A binder for this site on the bacterial mRNA interferase RelE/StbE faces a mixed chemical problem. The chain's amino terminus lies among strands and loops bearing acidic side chains, while the helical surface beside it presents an arginine, small nonpolar groups and aromatic rings. One antibody Fv has to accommodate both surfaces.

The target sequence is: MPFEILYHPDVKLYDLQNIDKKTREKIKNVIEKRLRVAPQHYGKPLRKTLKGYWKLRVGDYRVVFKISGDEIWILGIIHRKDVY

The starting Fv is: VH: DVQLQESGPSLVKPSQTLSLTCSVTGDSVKKRGFSWIRKFPGNRLEYMGYVYSRGSTYYNPSLKSRISITRDTSKNQYYLDLNSVTTEDTATYYCANNQLTYWGQGTLVTVSA VL: DIVLTQSPATLSVTPGNSVSLSCRASQSIEPILHWYQQKSHESPRLLIKFANELESGIPSRFSGSGSGTDFTLSINSVETEDFGMYFCQQSYDDTGTFGGGTKLEIK

Structure prediction before any mutation:
Amino acid sequence: MPFEILYHPDVKLYDLQNIDKKTREKIKNVIEKRLRVAPQHYGKPLRKTLKGYWKLRVGDYRVVFKISGDEIWILGIIHRKDVY
Amino acid sequence: DVQLQESGPSLVKPSQTLSLTCSVTGDSVKKRGFSWIRKFPGNRLEYMGYVYSRGSTYYNPSLKSRISITRDTSKNQYYLDLNSVTTEDTATYYCANNQLTYWGQGTLVTVSA
Amino acid sequence: DIVLTQSPATLSVTPGNSVSLSCRASQSIEPILHWYQQKSHESPRLLIKFANELESGIPSRFSGSGSGTDFTLSINSVETEDFGMYFCQQSYDDTGTFGGGTKLEIK
């Protein structure tokens, strides 16, 4: 059954505010449609240095999240050019 | 070793509120989400609703405002209240975790005058 | 409203033979479809999650396939312990709809 999506305050204050409204809505919709229902199916685990963290690609963005019980914490929404 | 067990009345009169308890051991209602499911005579399953670890709920629209799912984290229990029952609410009621990997044994509730 | 239609309603099989059970969704649910077994006087047991992922502890004779609207549960070489009800369930949306079930019985 679906997980509860929680956005870290910094994502709301900074990450989302740096993204145009149309793209922001697309990213939020993908989060609600995919991560909410199947985070481990659509997400990919981050390797060694960020154990327990996951990523999902949405267009030119990477969504970084953590799964905790029935909660999904959205921790970052980062443009792919900024990831290195 | 997660165990869930339903308890409550087996017979309820029409128009009354059906109230059930799920007792959880080996996991925490404070840390995990939990669900109610029922099976009608004739083997039809209905997903009734769930509660998240943070206390928010979802209710199946087919139950409208008749359903309430609550919990007591100090007792590690969660509850089903179904208001204004009719004979069509006669079913076996199951509690389960939200992933539906652990289920209670089920309790038959008959709604009859 | 997402409706799951299971067919056949009843399937008779001789132990040792293989069977396939169908679940059809009224709209695309991607692979967000799960299969459960329920034997008489028991609670449902998860067999397959996300259309094709075998749950831990479930025999490998069970397998699942499909995506979108058409899903199949396959049981290779049915054993006597496999008789009972089989349900599909979607978690694509919050309604969590179950199919009507397929009864697997001895021929």
């Amino acid at each position: 059954m679906p997980f509860e999506i929680l956005y870290h305050p910094d994502v709301k204050l900074y990450d989302l505010q740096n993204i145009d409204k149309k793209t922001r809505e697309k990213i939020k919709n993908v989060i609600e449609k995919r991560l909410r229902v199947a985070p481990q199916h659509y997400g990919k685990p981050l390797r060694k240095t960020l154990k327990g963290y996951w990523k999902l690609r949405v267009g030119d963005y990477r969504v970084v999240f953590k799964i905790s019980g029935d909660e999904i914490w959205i921790l970052g929404i980062i443009h792919r050019k900024d990831v290195y | 070793d997660v165990q869930l067990q339903e308890s409550g009345p087996s017979l309820v009169k029409p128009s009354q509120t059906l109230s059930l308890t799920c007792s959880v051991t080996g996991d925490s209602v404070k840390k995990r989400g939990f669900s109610w499911i029922r099976k009608f005579p004739g083997n039809r399953l209905e997903y009734m609703g769930y509660v998240y670890s943070r206390g928010s709920t979802y209710y199946n629209p087919s139950l409208k405002s008749r359903i309430s799912i609550t919990r007591d984290t100090s007792k590690n229990q969660y509850y089903l209240d179904l208001n204004s029952v009719t004979t069509e609410d006669t079913a076996t009621y199951y509690c389960a975790n939200n992933q539906l990997t652990y289920w209670g044994q089920g309790t038959l509730v008959t709604v009859s005058a | 409203d997402i409706v799951l239609t299971q067919s056949p309603a009843t399937l008779s099989v001789t132990p040792g033979n293989s069977v396939s059970l169908s679940c059809r969704a009224s709209q695309s649910i991607e692979p967000i479809l799960h299969w459960y077994q329920q034997k008489s006087h028991e609670s449902p047991r998860l067999l397959i999650k996300f259309a094709n992922e075998l749950e831990s502890g479930i025999p490998s004779r069970f397998s699942g396939s499909g995506s979108g609207t058409d899903f199949t549960l396959s049981i290779n070489s049915v054993e006597t312990e496999d008789f009972g009800m089989y349900f599909c369930q979607q978690s694509y949306d919050d309604t969590g709809t179950f199919g009507g079930g397929t009864k697997l019985e001895i021929k």

All structures and outcomes here are model predictions, untested by experiment. Binder residues carry HC or LC for the heavy or light chain, and unprefixed residues belong to the target. Numbering runs sequentially along each chain and follows no antibody scheme.

At the outset, the heavy chain covers M1 through L6 and the stretch from G69 to E71. The light chain meets helical R36, A38, H41 and Y42 and also reaches M1. Each trial is compared with the incumbent, the best design so far.

The first trial, HC S53A in CDR-H2, is predicted to be harmless. The serine hydrogen-bonds to D70 and E71, whereas alanine only grazes E4 and E71. These bonds seem dispensable, perhaps because water can replace them, and the starting design remains the incumbent.

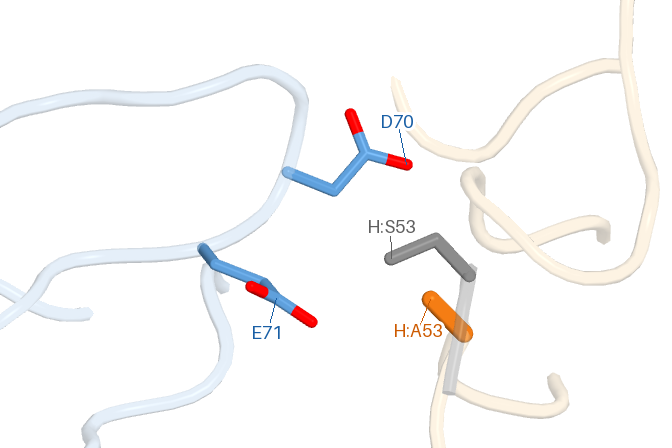
HC S53A near D70 and E71, with the old side chain gray, the new one orange and target residues blue. Here and below, any dashes link polar atoms that lie close in one sampled model; some don't hold up in repeat predictions, and the text doesn't count them.

HC S56T, in the same loop, comes out level in the prediction. Threonine retains a hydroxyl and the hydrogen bond to E4, and its extra methyl adds no evident contact. Serine stays.

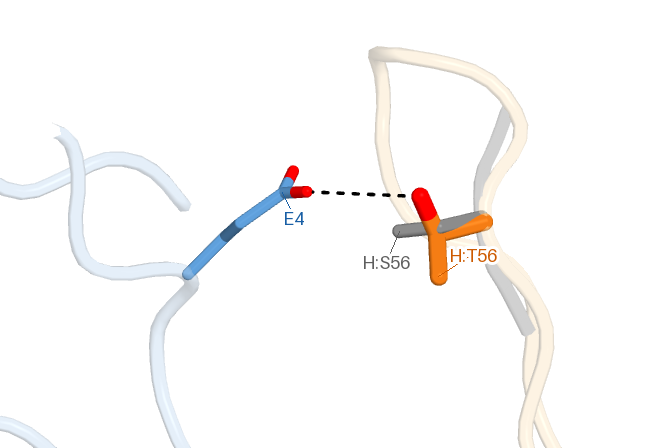
HC S56T beside E4.

LC S91G in CDR-L3 is predicted to be harmless and is not kept. Serine rests against M1, while glycine gives up that contact and merely brushes V37. The small side chain apparently contributes little.

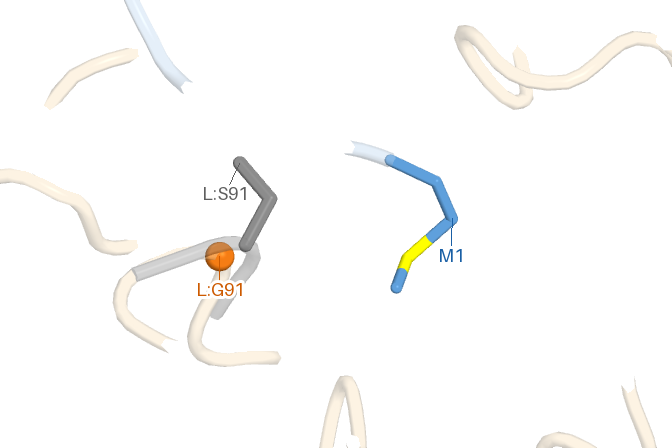
LC S91G beside M1.

In CDR-H3, HC N98Y makes no appreciable difference to the prediction. The backbone hydrogen bond to M1 survives, and the ring adds contact with F3 and D70 and a bond to the G69 backbone. HC L100 also reaches M1, but HC S53 loses its bond to E71. More contacts need not mean a better design, and the incumbent stands.

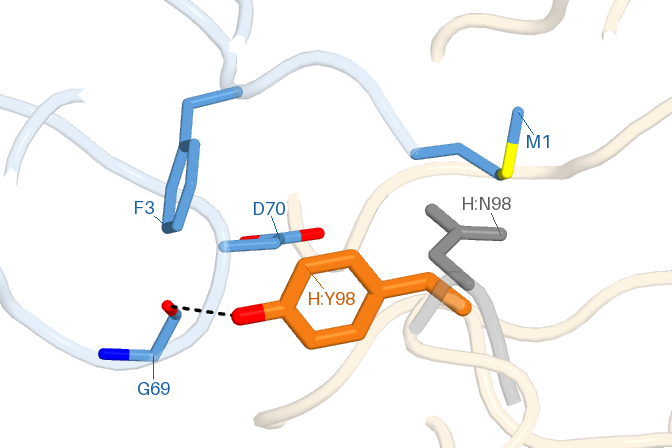
HC N98Y with M1, F3, G69 and D70.

Next door, HC Q99R is predicted to be helpful. Glutamine hardly reaches M1, but arginine hydrogen-bonds to the backbone of M1 and P2, lies against F3 and forms a salt bridge with D70. A long, positive side chain seems well suited to linking backbone carbonyls with a nearby acid. Although HC S53 lets go of D70 and HC S56 of E4, this design becomes the incumbent.

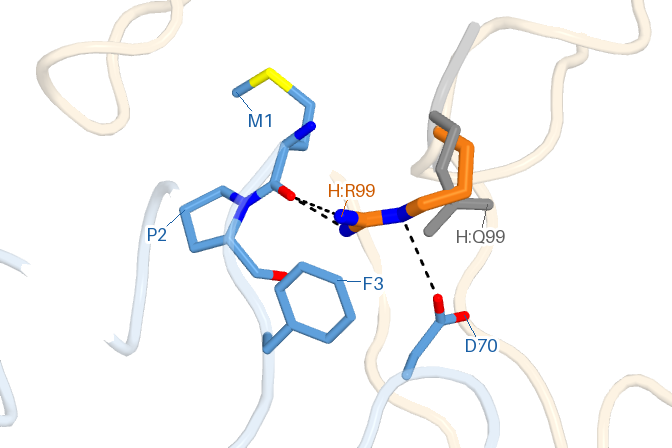
HC Q99R with M1, P2, F3 and D70.

HC Y52E in CDR-H2 is predicted to be harmless. Tyrosine contacts F3 and E4 and hydrogen-bonds to R36 and the F3 backbone; glutamate keeps only the E4 contact, placing like charges together. HC S53 switches from E71 to E4, and HC R54 loses its salt bridge to E71. The contacts do not explain the tolerance, and tyrosine stays.

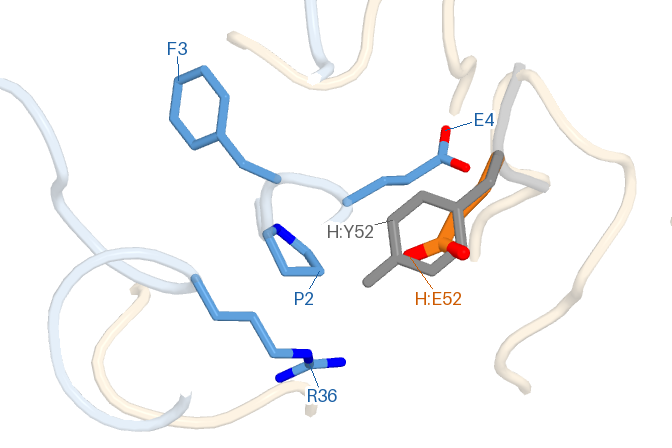
HC Y52E with P2, F3, E4 and R36.

LC S91R comes out behind in the prediction and is dropped. Arginine touches M1 as serine does, but finds no salt bridge. LC Y92 gains contact with K33, and HC R99 trades its bond to the M1 backbone for one to G69, suggesting that the added bulk disturbs the fit around the terminus.

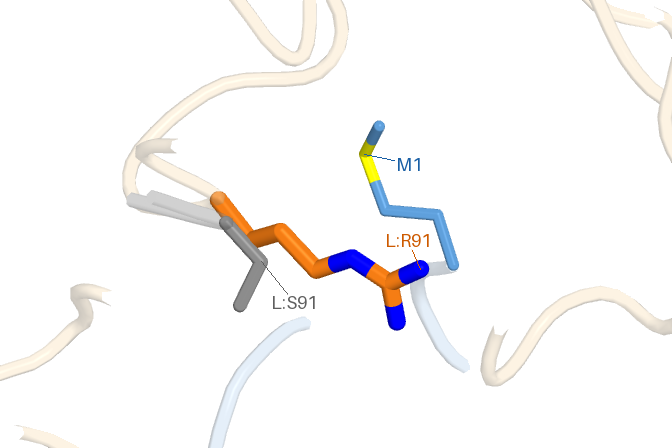
LC S91R beside M1.

Together, HC Y50Q and HC R54S in CDR-H2 leave the prediction about even. Glutamine loses tyrosine's M1 contact and R36 hydrogen bond, only skimming M1 and P2. Serine replaces arginine's E71 salt bridge and contacts along E4 and L6 with a hydrogen bond to E4. HC Y52 also releases the F3 backbone. The loop appears forgiving, but neither edit is kept.

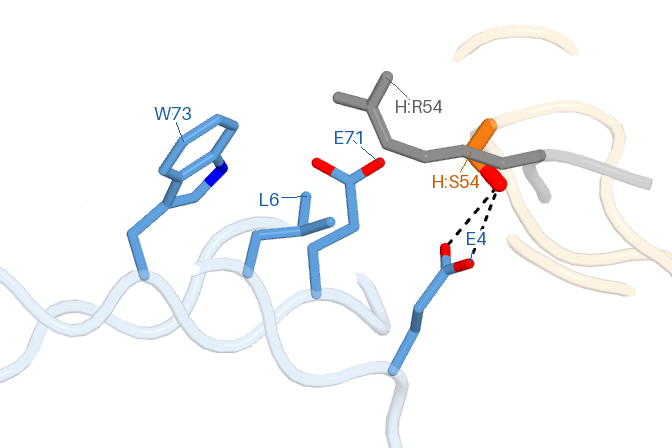
HC R54S with E4, L6, E71 and W73.

LC S91T is predicted to be harmless. Threonine sits against M1 much as serine does, so there seems to be room for a methyl but no reward for it. The incumbent is unchanged.

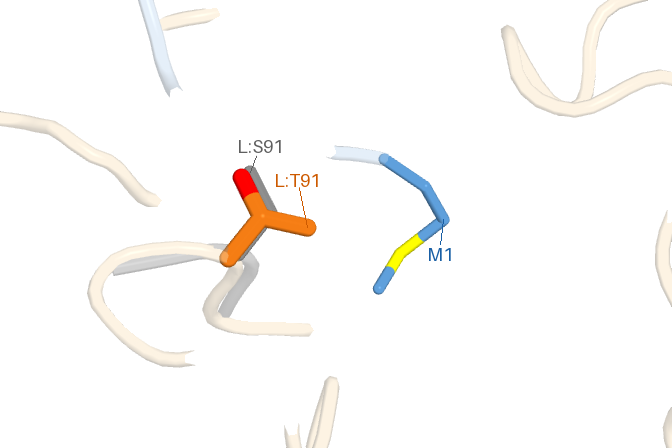
LC S91T beside M1.

Farther along CDR-L3, LC G96R is predicted to be harmful. Glycine scarcely meets M1, while arginine presses against P2. Heavy-chain contacts shift too: HC Y52 and HC N98 reach P2, HC Y47 loses M1, and HC R99 touches M1 but loses its bond to that backbone. Crowding may reposition the terminus, and glycine stays.

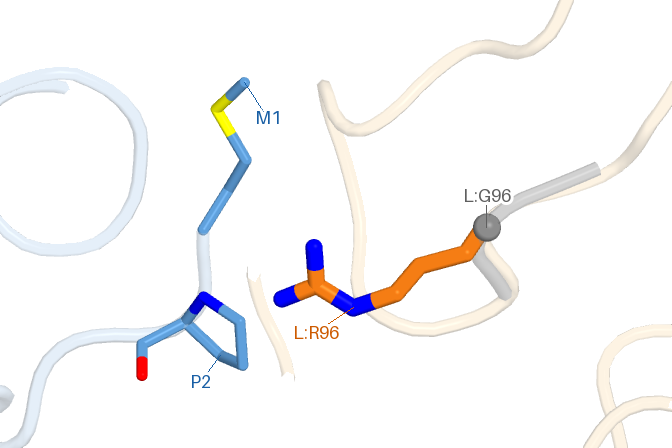
LC G96R with M1 and P2.

LC P31F in CDR-L1 comes out far ahead in the prediction. Proline contacts only H41, whereas phenylalanine spreads across A38, H41 and Y42. A broad nonpolar ring plausibly suits this helical patch by covering a methyl group and neighboring aromatics at once. HC S56 also regains its bond to E4, and the edit joins HC Q99R in the incumbent.

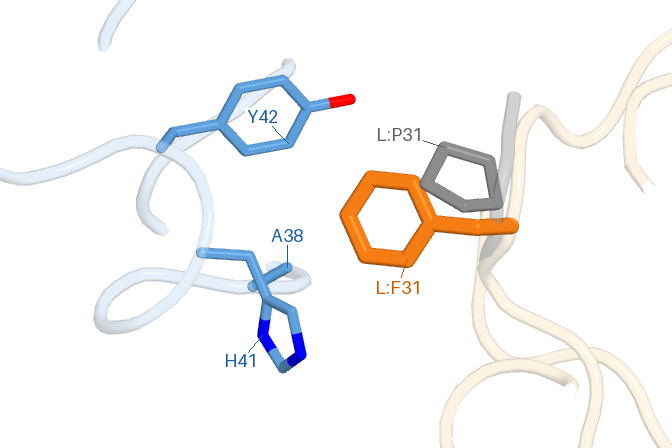
LC P31F with A38, H41 and Y42.

HC R99H is predicted to be harmful, so arginine is retained. Histidine still touches F3, but the D70 salt bridge becomes a hydrogen bond and the bond to the M1 backbone disappears. HC R32 also loses G69. Shorter and mostly uncharged, histidine probably cannot match arginine's combination of reach and charge.

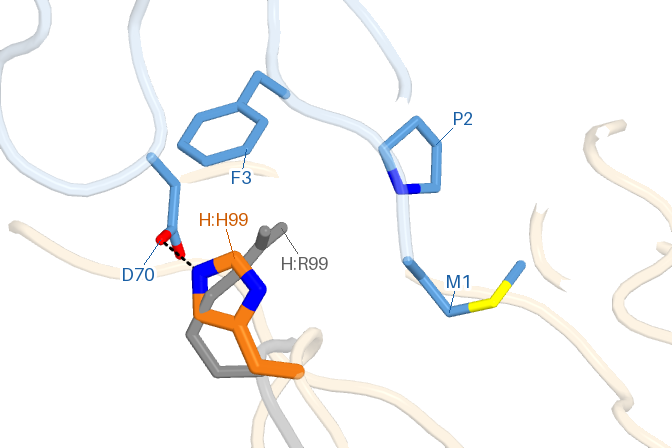
HC R99H with M1, P2, F3 and D70.

LC S91Y falls behind in the prediction and is set aside. The ring extends serine's M1 contact to P2, and HC Y50 and HC Y52 also settle against P2, but they lose hydrogen bonds to R36 and the P2 backbone, respectively. With glycine and threonine tolerated and arginine and tyrosine penalized, size looks like the constraint here.

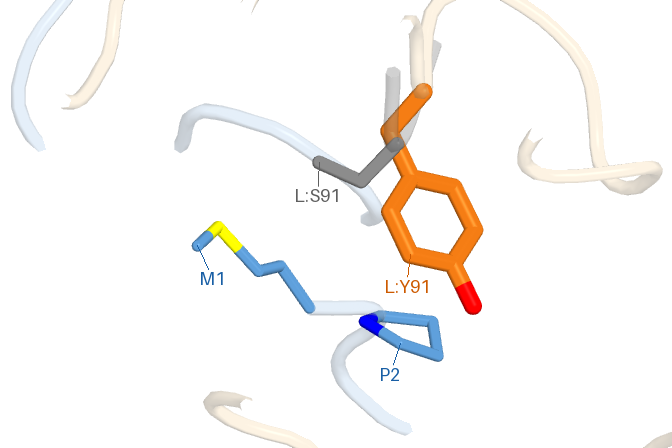
LC S91Y with M1 and P2.

The pairing of HC S56K and HC N98L is predicted to be helpful. Lysine gives up serine's hydrogen bond and has only marginal contact with E4. Leucine preserves the backbone bond to M1 and adds side-chain contact with M1 and D70. Closer nonpolar packing could explain the gain, as could positive charge near an acidic surface, and this trial cannot separate them. Both edits enter the incumbent.

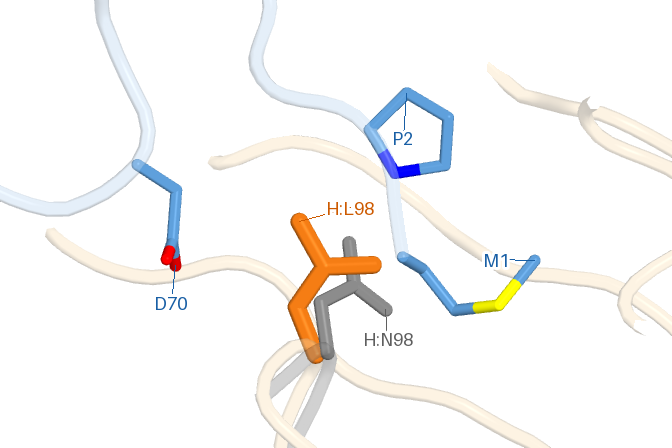
HC N98L with M1, P2 and D70.

HC R32P in CDR-H1, combined with LC D94L in CDR-L3, comes out behind in the prediction. Proline loses arginine's contact with G69 and just grazes D70, while leucine cannot maintain aspartate's salt bridge with R36. The bonds from HC Y50 to R36 and HC Y52 to the P2 backbone also go. Leaving R36 with fewer partners may be costly, but either edit could be responsible, and neither is kept.

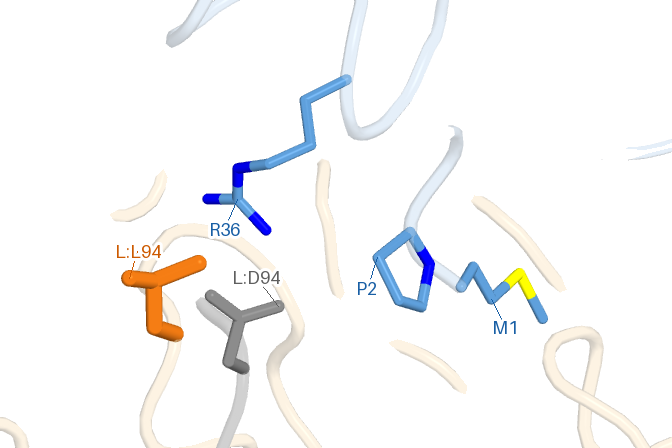
LC D94L with M1, P2 and R36.

LC Y92F in CDR-L3 is predicted to be harmless. Either ring makes only glancing contact with V37, so the hydroxyl seems to do little at the interface. The incumbent keeps tyrosine.

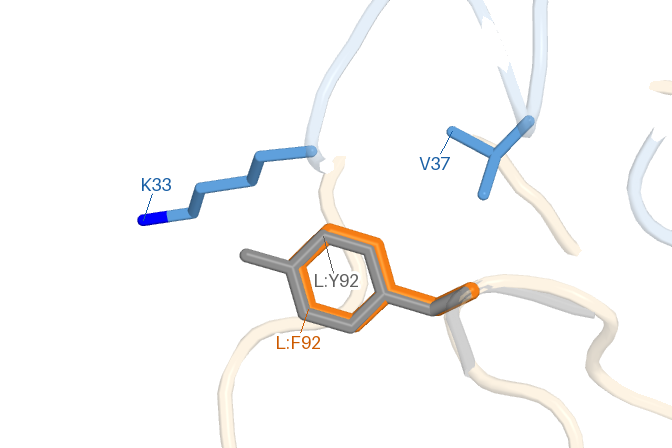
LC Y92F with K33 and V37.

LC F50T in CDR-L2 together with LC G96I is predicted to be very harmful. Phenylalanine covers A38 and H41, while threonine makes no lasting target contact. Isoleucine reaches M1, which glycine hardly does, but HC L98 loses its backbone bond to M1 and HC Y52 its bond to the P2 backbone. Lost aromatic cover and a crowded terminus may both contribute. Both edits are discarded.

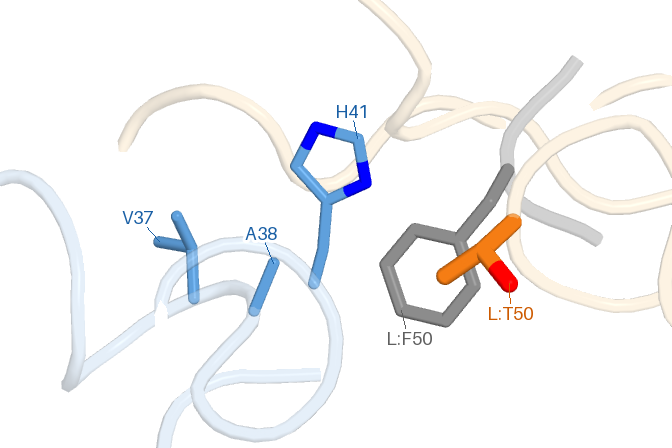
LC F50T with V37, A38 and H41.

HC L98E comes out far behind in the prediction and is not adopted. The backbone bond to M1 persists, but leucine's contacts with M1 and D70 give way to a negative charge beside D70. HC S53 regains bonds to D70, yet HC R99 loses its salt bridge, and HC Y50 and HC Y52 lose bonds to R36 and the F3 backbone. Since asparagine, tyrosine and leucine are all accommodated here, charge repulsion is the likely cause.

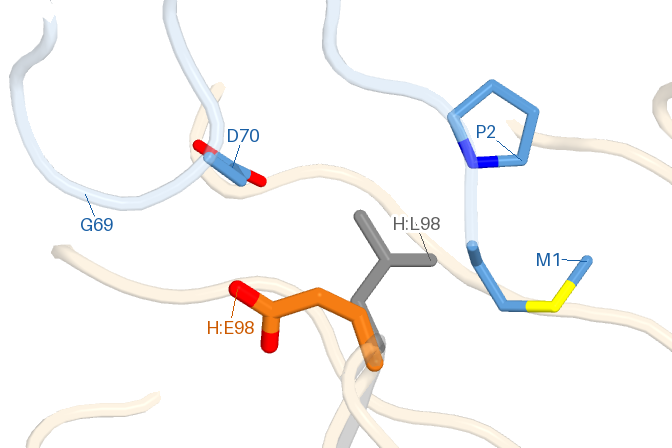
HC L98E with M1, P2, G69 and D70.

The best design overall carries HC S56K, HC N98L, HC Q99R and LC P31F. It comes out far ahead of the start in the prediction, with a confidently modelled interface.

Its sequence is: VH: DVQLQESGPSLVKPSQTLSLTCSVTGDSVKKRGFSWIRKFPGNRLEYMGYVYSRGKTYYNPSLKSRISITRDTSKNQYYLDLNSVTTEDTATYYCANLRLTYWGQGTLVTVSA VL: DIVLTQSPATLSVTPGNSVSLSCRASQSIEFILHWYQQKSHESPRLLIKFANELESGIPSRFSGSGSGTDFTLSINSVETEDFGMYFCQQSYDDTGTFGGGTKLEIK

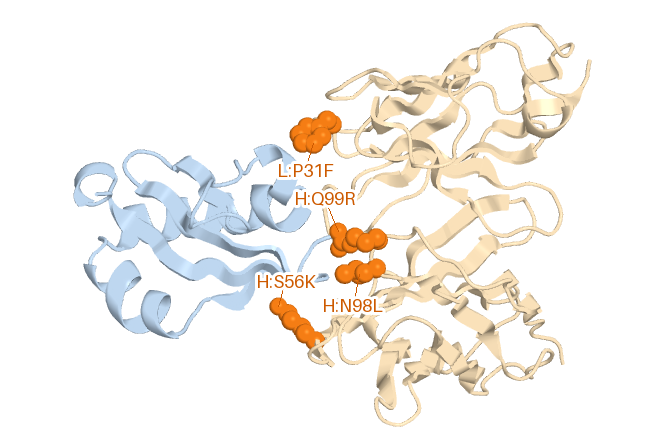
The final complex, with the target pale blue, the binder pale orange and side chains that differ from the start as orange spheres.

For this target, the predictions favor aromatic cover over the helical patch and a positive partner for D70. Phenylalanine at LC 31 spans A38, H41 and Y42, with LC F50 alongside, though the latter's contribution is not isolated. Arginine at HC 99 links D70 to the amino-terminal backbone. HC 98 bonds to M1 through its own backbone and suits an uncharged side chain, with leucine favored in the company of HC K56. Keeping HC R32 near G69 and LC D94 paired with R36 is prudent, while the CDR-H2 positions tried allow more freedom.

The predictions weigh against an acid at HC 98, histidine in place of HC R99, and bulk around M1 and P2 from LC 91 or LC 96. They favor a small residue at LC 91 and glycine at LC 96, which appear to leave the terminus room to keep its hydrogen bonds to the heavy chain.